Minibinder variants against a probable 2-phosphosulfolactate phosphatase

A lysine on a β-strand stood out in this site, which was otherwise built from loops and a few helical residues. It belonged to the target, a probable 2-phosphosulfolactate phosphatase from Bacillales. All structures here were computed, and every verdict on binding came from a prediction of the interface rather than a measurement.

Target sequence: MPIAIYQGHHHSLAPADINIVIDVIRAFTVAHYAFIGGAKEILLVRTADEAFALKDTYPDYVLTGEEKGVGISGFDLDNSPKRMAGQNMTDKSLIQKTTNGVTAALGALNAKHLFVTGFSNAKTTAQHVKKLVANDCVINIVASHPSGDDDMACAEYIKGIIEGTNVVTAAEAIERIKGSSVAEKFFDCRQPLFDSEDIVYCTKELTGDFVMKVKQDGEVPTIERVII

Starting minibinder, 89 residues: MTLLDFLNSVLDILREILAGPEDVNWTDVSGMYKTLIKELDKIDAENKDHKKAVREHLEKLAKTVEPEKSIKLIKEAVAVFEKIVEEEQ

A model of the two together, with the target as the first chain:
């Protein structure tokens, strides 16, 4: 089965049976913890204006997201997995806007199946995809950040599990995520707007019973929890 | 959080914007500046004139979405914030 890795979200993806979009720091780690917290669904939007328009229609929806890593005025939550993990999201619908991960997912809708993940749900997602594929299935893996090694490390980890080669281990992926240029500001004590505890969440591999799949049958592309 | 810590984070962000202004969604960045103003307001800065100057520049940045004006204002803010960082160290 051919598996291609794309870095960044400006690519025209080859047609595929499965697209997997990765954003480790922080978008799809946030999404993962929202679903652990009981979220019903996560609507994906490109801009803050789209998020506010949906909030006007659905006042009970939870706005989450960031610009340049900083929360957006008028949003209910920023893009912190630590802060999301502290929330009870039971049956909540979320609206998520982020710089890289959401944009990459919205550019990857051309497959039969679109999955999104960070590192925390990466093994579960890869194992699920391995069970779905036949030998002739085409798979694209998108490392959302245009230059970050965090998403590339996770992409290589997922590819290795699907292929059964396991070239990149969980421990190696964790070290590359922590050492990535994207992670640097979170460890910089002179930049307290960026909390290093978020990286703990981004590097914690969880065992779970669901994957995050994007559906297109609603008003906007939407992440759903799929029990496996 | 100190004013110095806050400014180090803000300067990193502003420099990132200047490095790739063609990819910037200026409406979304305006929302970010408003969040930064709220965070600044929580800081009990020893030098009140420094805090006031930072706030005024962030307010100007939050009020515009025009790319050329925004870039000009970011450059002005960076110059002022760098000087304040030197004085706060």
């Amino acid at each position: 089965m051919p598996i291609a890795i794309y870095q960044g979200h400006h690519h025209s993806l080859a047609p595929a049976d499965i697209n997997i979009v990765i954003d480790v720091i922080r978008a799809f780690t946030v999404a993962h913890y929202a679903f652990i917290g009981g979220a019903k669904e996560i609507l994906l939007v490109r801009t803050a204006d789209e998020a506010f328009a949906l909030k006007d229609t659905y006042p009970d929806y939870v706005l989450t997201g960031e610009e340049k890593g900083v929360g957006i005025s008028g949003f209910d939550l920023d893009n912190s997995p630590k802060r999301m993990a502290g929330q009870n999201m039971t049956d909540k619908s979320l609206i998520q806007k982020t710089t890289n991960g959401v944009t990459a997912a919205l550019g990857a809708l051309n497959a039969k199946h679109l999955f999104v993940t960070g590192f925390s749900n990466a093994k579960t997602t890869a194992q699920h995809v391995k069970k779905l594929v036949a030998n002739d299935c085409v798979i694209n893996i998108v490392a959302s950040h245009p230059s970050g090694d965090d998403d590339m490390a996770c992409a290589e980890y997922i590819k290795g599990i699907i292929e059964g080669t396991n070239v990149v281990t969980a421990a190696e992926a964790i070290e590359r995520i922590k050492g990535s240029s994207v992670a640097e500001k979170f460890f910089d004590c002179r930049q307290p707007l960026f909390d290093s505890e978020d990286i703990v969440y981004c590097t914690k591999e969880l065992t779970g019973d669901f994957v995050m799949k994007v559906k297109q049958d609603g008003e906007v592309p939407t992440i759903e929890r799929v029990i496996i | 959080m100190t004013l110095l810590d806050f400014l180090n984070s803000v300067l990193d962000i502003l420099r990132e914007i200047l490095a790739g202004p063609e990819d910037v969604n200026w409406t979304d960045v305006s929302g970010m500046y408003k969040t930064l103003i709220k965070e600044l307001d929580k800081i009990d800065a020893e030098n009140k004139d420094h805090k006031k100057a930072v706030r005024e520049h962030l307010e100007k940045l939050a009020k515009t979405v025009e790319p050329e004006k925004s870039i000009k204002l970011i450059k002005e803010a960076v110059a002022v914030f760098e000087k304040i960082v030197e004085e706060e160290q």

Each step mutated the parent, meaning the best binder so far, and was compared with it. Mutations were carried forward only where stated.

The first step, V24→T, was predicted to bind better, and the variant became the parent. Valine in this binder loop had no steady partner, whereas threonine just reached target K68. A hydroxyl may suit the neighborhood of a lysine better than a methyl does, though so faint a contact explained little.

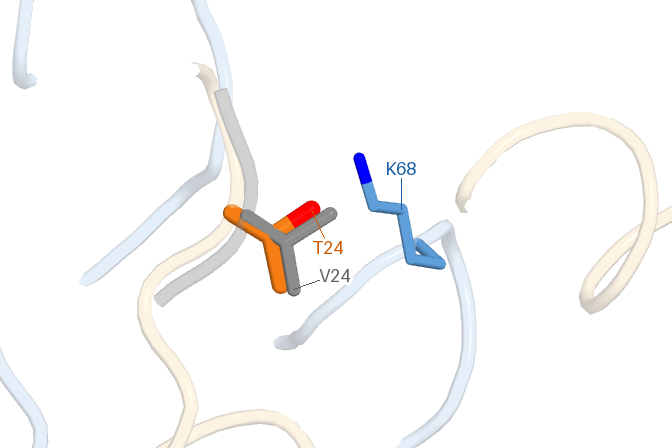
V24→T beside target K68, with the old side chain gray, the new one orange and the target residue blue. Throughout, dashed lines are the polar contacts of just the one model drawn; only those that persist from model to model count as bonds in the text.

M32→Y/K34→H/E39→Y, all in helix 2, ranked far lower. In the parent, M32 lay against target E67, K68 and V70, K34 against target S73, and E39 against target L193. The variant could not be placed reliably. The new rings may have crowded these loops, but no single mutation could be blamed.

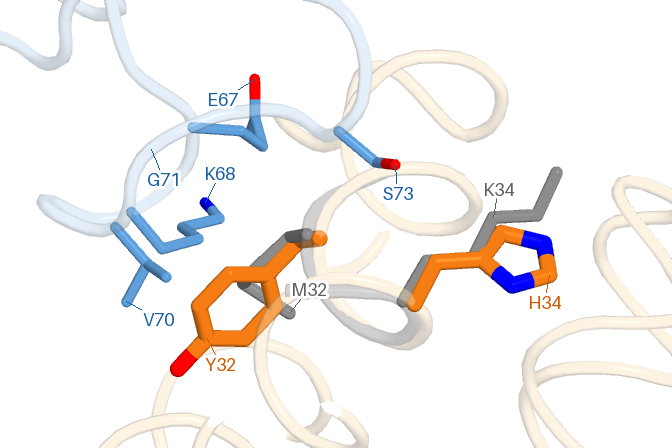
M32→Y/K34→H laid onto the parent's pose, near target E67, K68, V70 and S73.

D28→H, also in helix 2, brought a large predicted loss. The aspartate had formed a salt bridge with the strand lysine, target K97, and a hydrogen bond to the backbone of target A48, while resting against target T47 and the like-charged E67. With histidine, the binding mode became uncertain. A bulkier, mostly neutral ring probably could not replace the carboxylate.

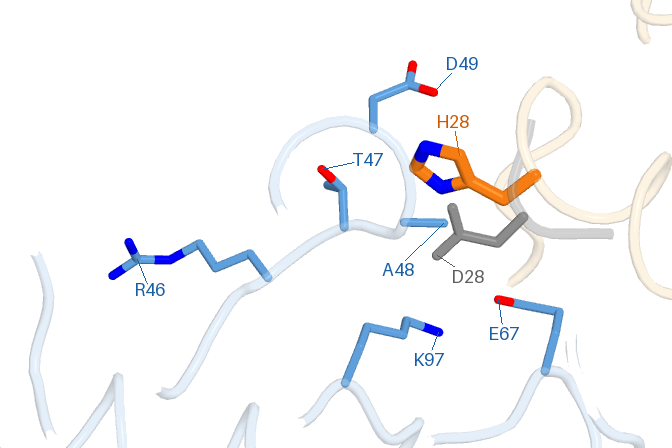
D28→H among target T47, A48, E67 and K97.

T35→I left the ranking about the same. This helix 2 threonine had touched target V70 and G71 and hydrogen-bonded to the backbone of G71 and S73. Isoleucine gave up those bonds but lay along the whole stretch from V70 to S73, so wider packing may have offset the loss.

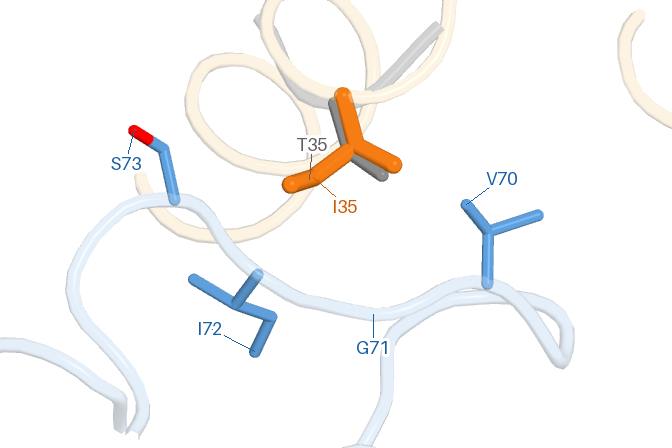
T35→I along target V70, G71, I72 and S73.

The predicted effect of D12→E, in helix 1, was roughly neutral. A hydrogen bond to target Q191 gave way to simple contact, and binder I13 reached target F194. Either the changes balanced or the bond contributed little.

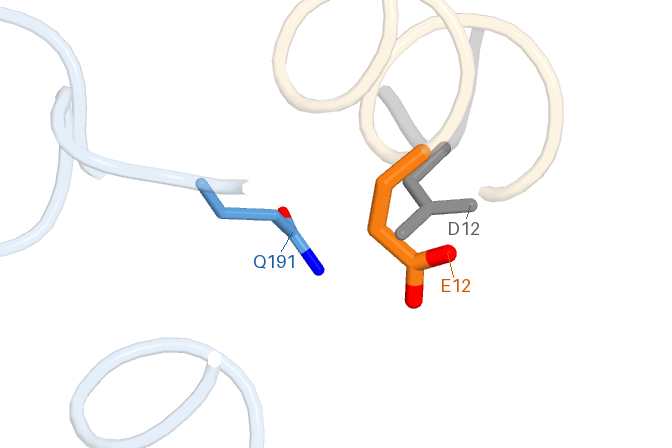
D12→E next to target Q191.

D28→N was computed to be strongly unfavorable. Asparagine kept the hydrogen bond to the target's A48 backbone and the contacts with T47 and E67, but lost the salt bridge to K97. Because the amide is nearly the same size as aspartate, this pointed to the negative charge as the important feature, even with target E67 close by.

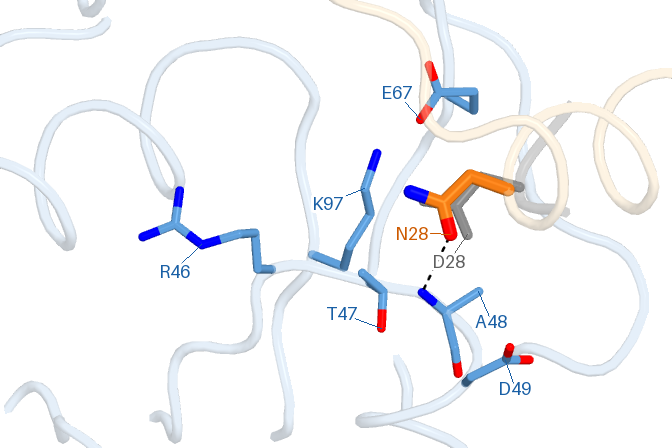
D28→N with target T47, A48, E67 and K97.

D5→G/V29→A gave a predicted gain, and both mutations were kept. Position 5, in helix 1, went from resting on target R190 and P192 to grazing that loop, and position 29, in helix 2, eased away from target E67. Binder D12 lost its hydrogen bond to target Q191. Meanwhile the binder loop engaged target K68, with hydrogen bonds from the D23 backbone and from T24, which also packed against the lysine. Smaller side chains may have let the binder settle differently, though their separate effects were unknown.

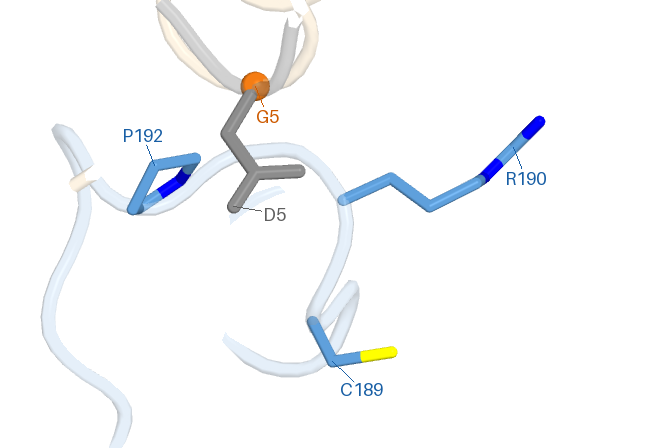
D5→G near target C189, R190 and P192.

I17→R/D23→E was predicted to bind much worse. Arginine in helix 1 preserved the contact with target K68 and added a salt bridge to target E67. However, glutamate at 23 lost the aspartate's hydrogen bonds to target H10 and K68, and binder T24 also let go of K68. The new charge pair apparently did not make up for the disengaged loop.

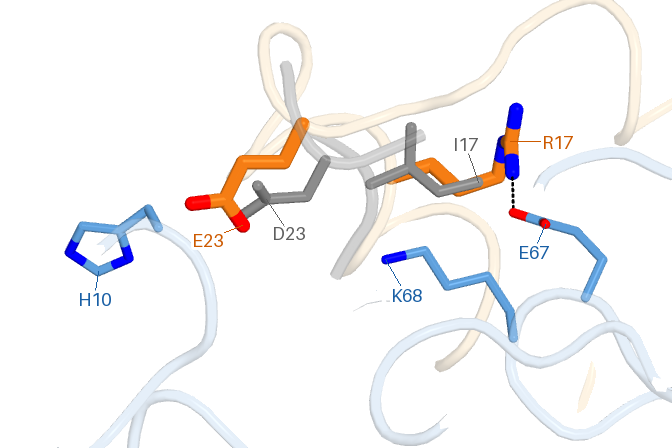
I17→R/D23→E with target H10, E67 and K68.

For I13→F/N25→I/E39→W, the predicted effect was strongly negative. I13, in helix 1, had fitted against target K68 and F194. Loop residue N25 had only brushed target T47 and E67, as E39 in helix 2 had brushed target L193. No dependable arrangement emerged for the variant, so crowding by the larger hydrophobic groups remained a guess.

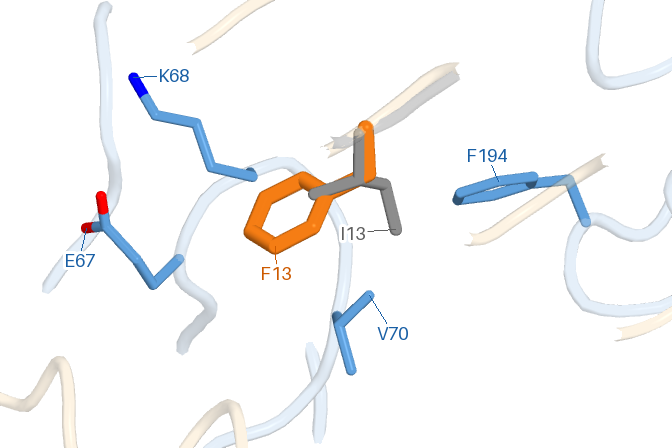
I13→F superimposed on the parent's pose, near target K68, V70 and F194.

T24→D/T35→R ranked far below the parent. Aspartate replaced the threonine's hydrogen bond and packing at target K68 with a salt bridge, and binder D23 lost its bonds to target H10 and K68. Arginine at 35 traded hydrogen bonds to the target backbone for a salt bridge with target D78, close to the positive R83. Loop disruption or charge repulsion could have been responsible.

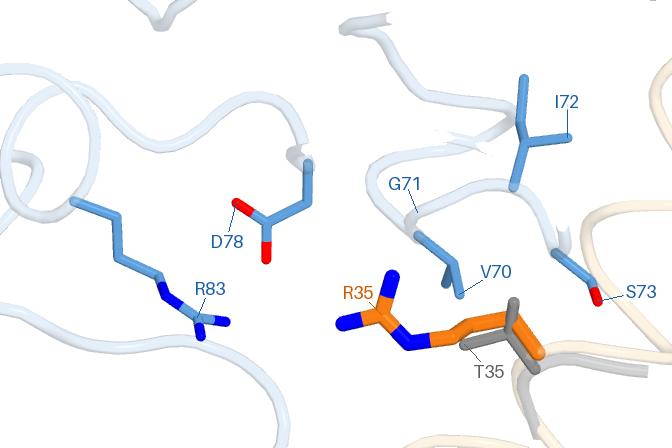
T35→R near target V70, G71, D78 and R83.

D12→G was computed to be favorable and passed into the parent. Removing the side chain ended its contact with target Q191, and binder D23 lost its bond to target H10. One helical turn from the mutation, however, binder S9 gained a hydrogen bond to the backbone of target L193. Glycine may have allowed helix 1 a better approach than either acidic residue had.

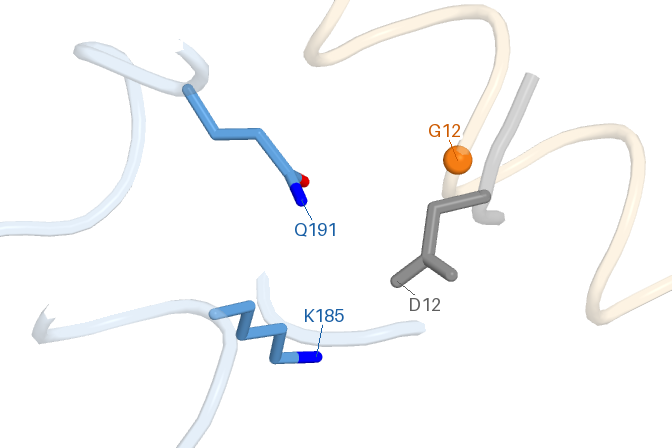
D12→G beside target K185 and Q191.

A large predicted loss followed M32→L. Leucine touched the same target residues as methionine: E67, K68 and V70. Elsewhere, binder N8 met target R190, but S9 lost its bond to target L193, and target K68 lost both the D23 backbone bond and the packing from T24. Branched leucine perhaps fitted less easily than flexible methionine and shifted the binder.

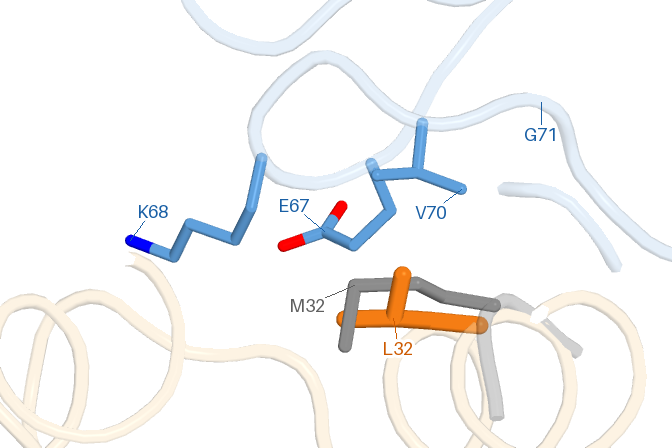
M32→L against target E67, K68, V70 and G71.

S9→R/V10→L/D23→E was predicted to bind far worse. The parent's S9 had nestled against target Q191 and L193 and bonded to the latter's backbone, V10 had skimmed L193, and the D23 backbone had held target K68. The variant's position was unresolved. Arginine may have been too large for the serine's place, although D23→E had also featured in an earlier loss.

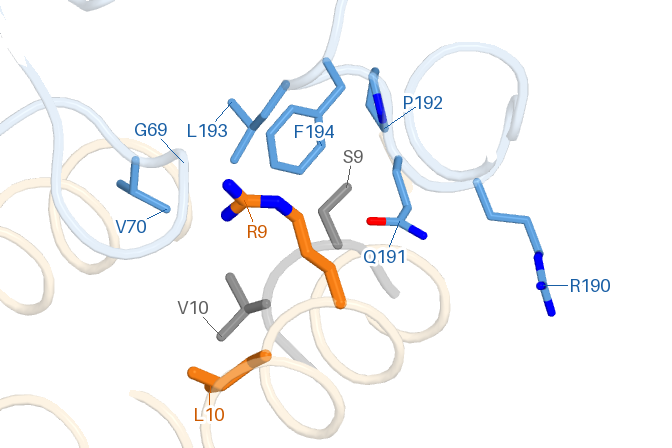
S9→R/V10→L overlaid on the parent's pose, near target Q191, P192, L193 and F194.

N8→Y, in helix 1, ranked lower. Asparagine had made only glancing contact with target R190 and Q191. Tyrosine leaned on R190, and binder D23 regained its bond to target H10. These added contacts did not explain the decline.

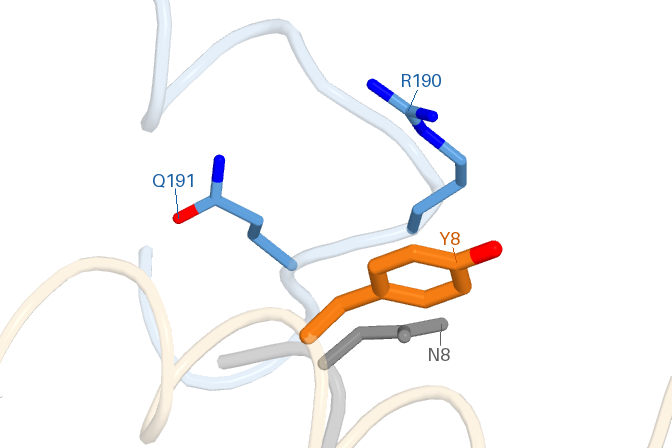
N8→Y beside target R190 and Q191.

K34→Q made essentially no predicted difference. Both side chains rested against target S73, and the bond between binder D23 and target H10 appeared in this variant too. A positive charge seemed unnecessary at this helix 2 position.

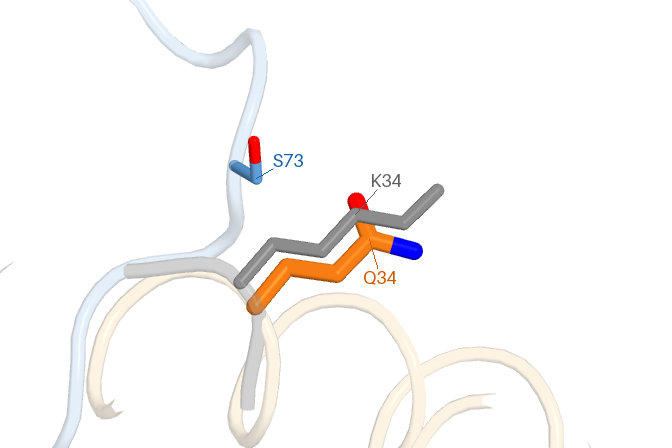
K34→Q next to target S73.

T27→R/T35→R/K38→E, all in helix 2, ranked higher and was retained. R27 turned a marginal contact with target D49 into a salt bridge, and E38 turned another into a hydrogen bond with target S73. R35 gave up the threonine's hydrogen bonds and lay along target G71, I72 and S73, this time without meeting D78 or R83. Binder I13 gained contact with target V70, while K34 left target S73. The new polar pairs plausibly helped, but the credit could not be divided, and T35→R had now accompanied both a loss and a gain.

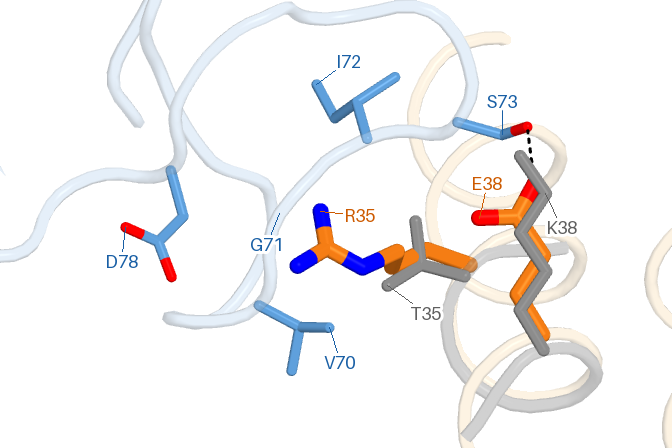
T35→R/K38→E along target G71, I72 and S73.

That variant was the best overall. It carried D5→G/D12→G/V24→T/T27→R/V29→A/T35→R/K38→E, ranked far above the start and had a confidently predicted interface.

Final sequence: MTLLGFLNSVLGILREILAGPEDTNWRDASGMYKRLIEELDKIDAENKDHKKAVREHLEKLAKTVEPEKSIKLIKEAVAVFEKIVEEEQ

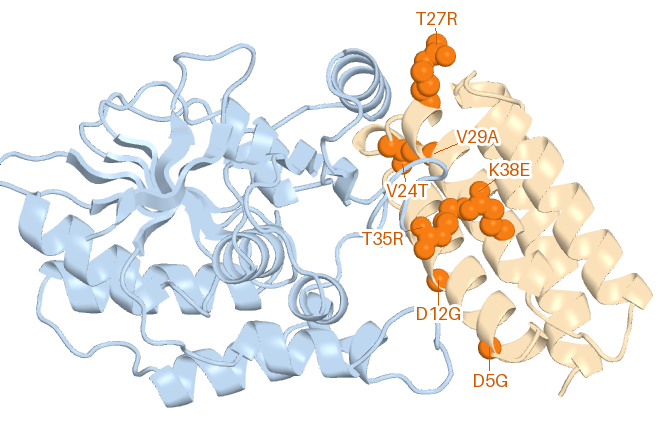
The final complex, with the target pale blue, the binder pale orange and side chains that differ from the start as orange spheres.

Against this target, the predictions favored aspartate at binder position 28, paired with target K97 and the A48 backbone, and methionine at 32, against target E67, K68 and V70. Even conservative single replacements at these positions caused large predicted losses. The preferred binder surrounded target K68 with aliphatic I13 and I17 and hydrogen bonds from T24 and the D23 backbone. It presented small residues (G5, S9 and G12) toward the target's R190–F194 loop and a small A29 near target E67. Arginine at 27, opposite target D49, was favored as a set with R35 and E38 near target S73, while positions 34 and 35 each tolerated a change of chemistry. The predictions argued against tyrosine at 8, several bulky substitutions at once, and salt bridges gained at the expense of the binder loop's hydrogen bonds to target K68.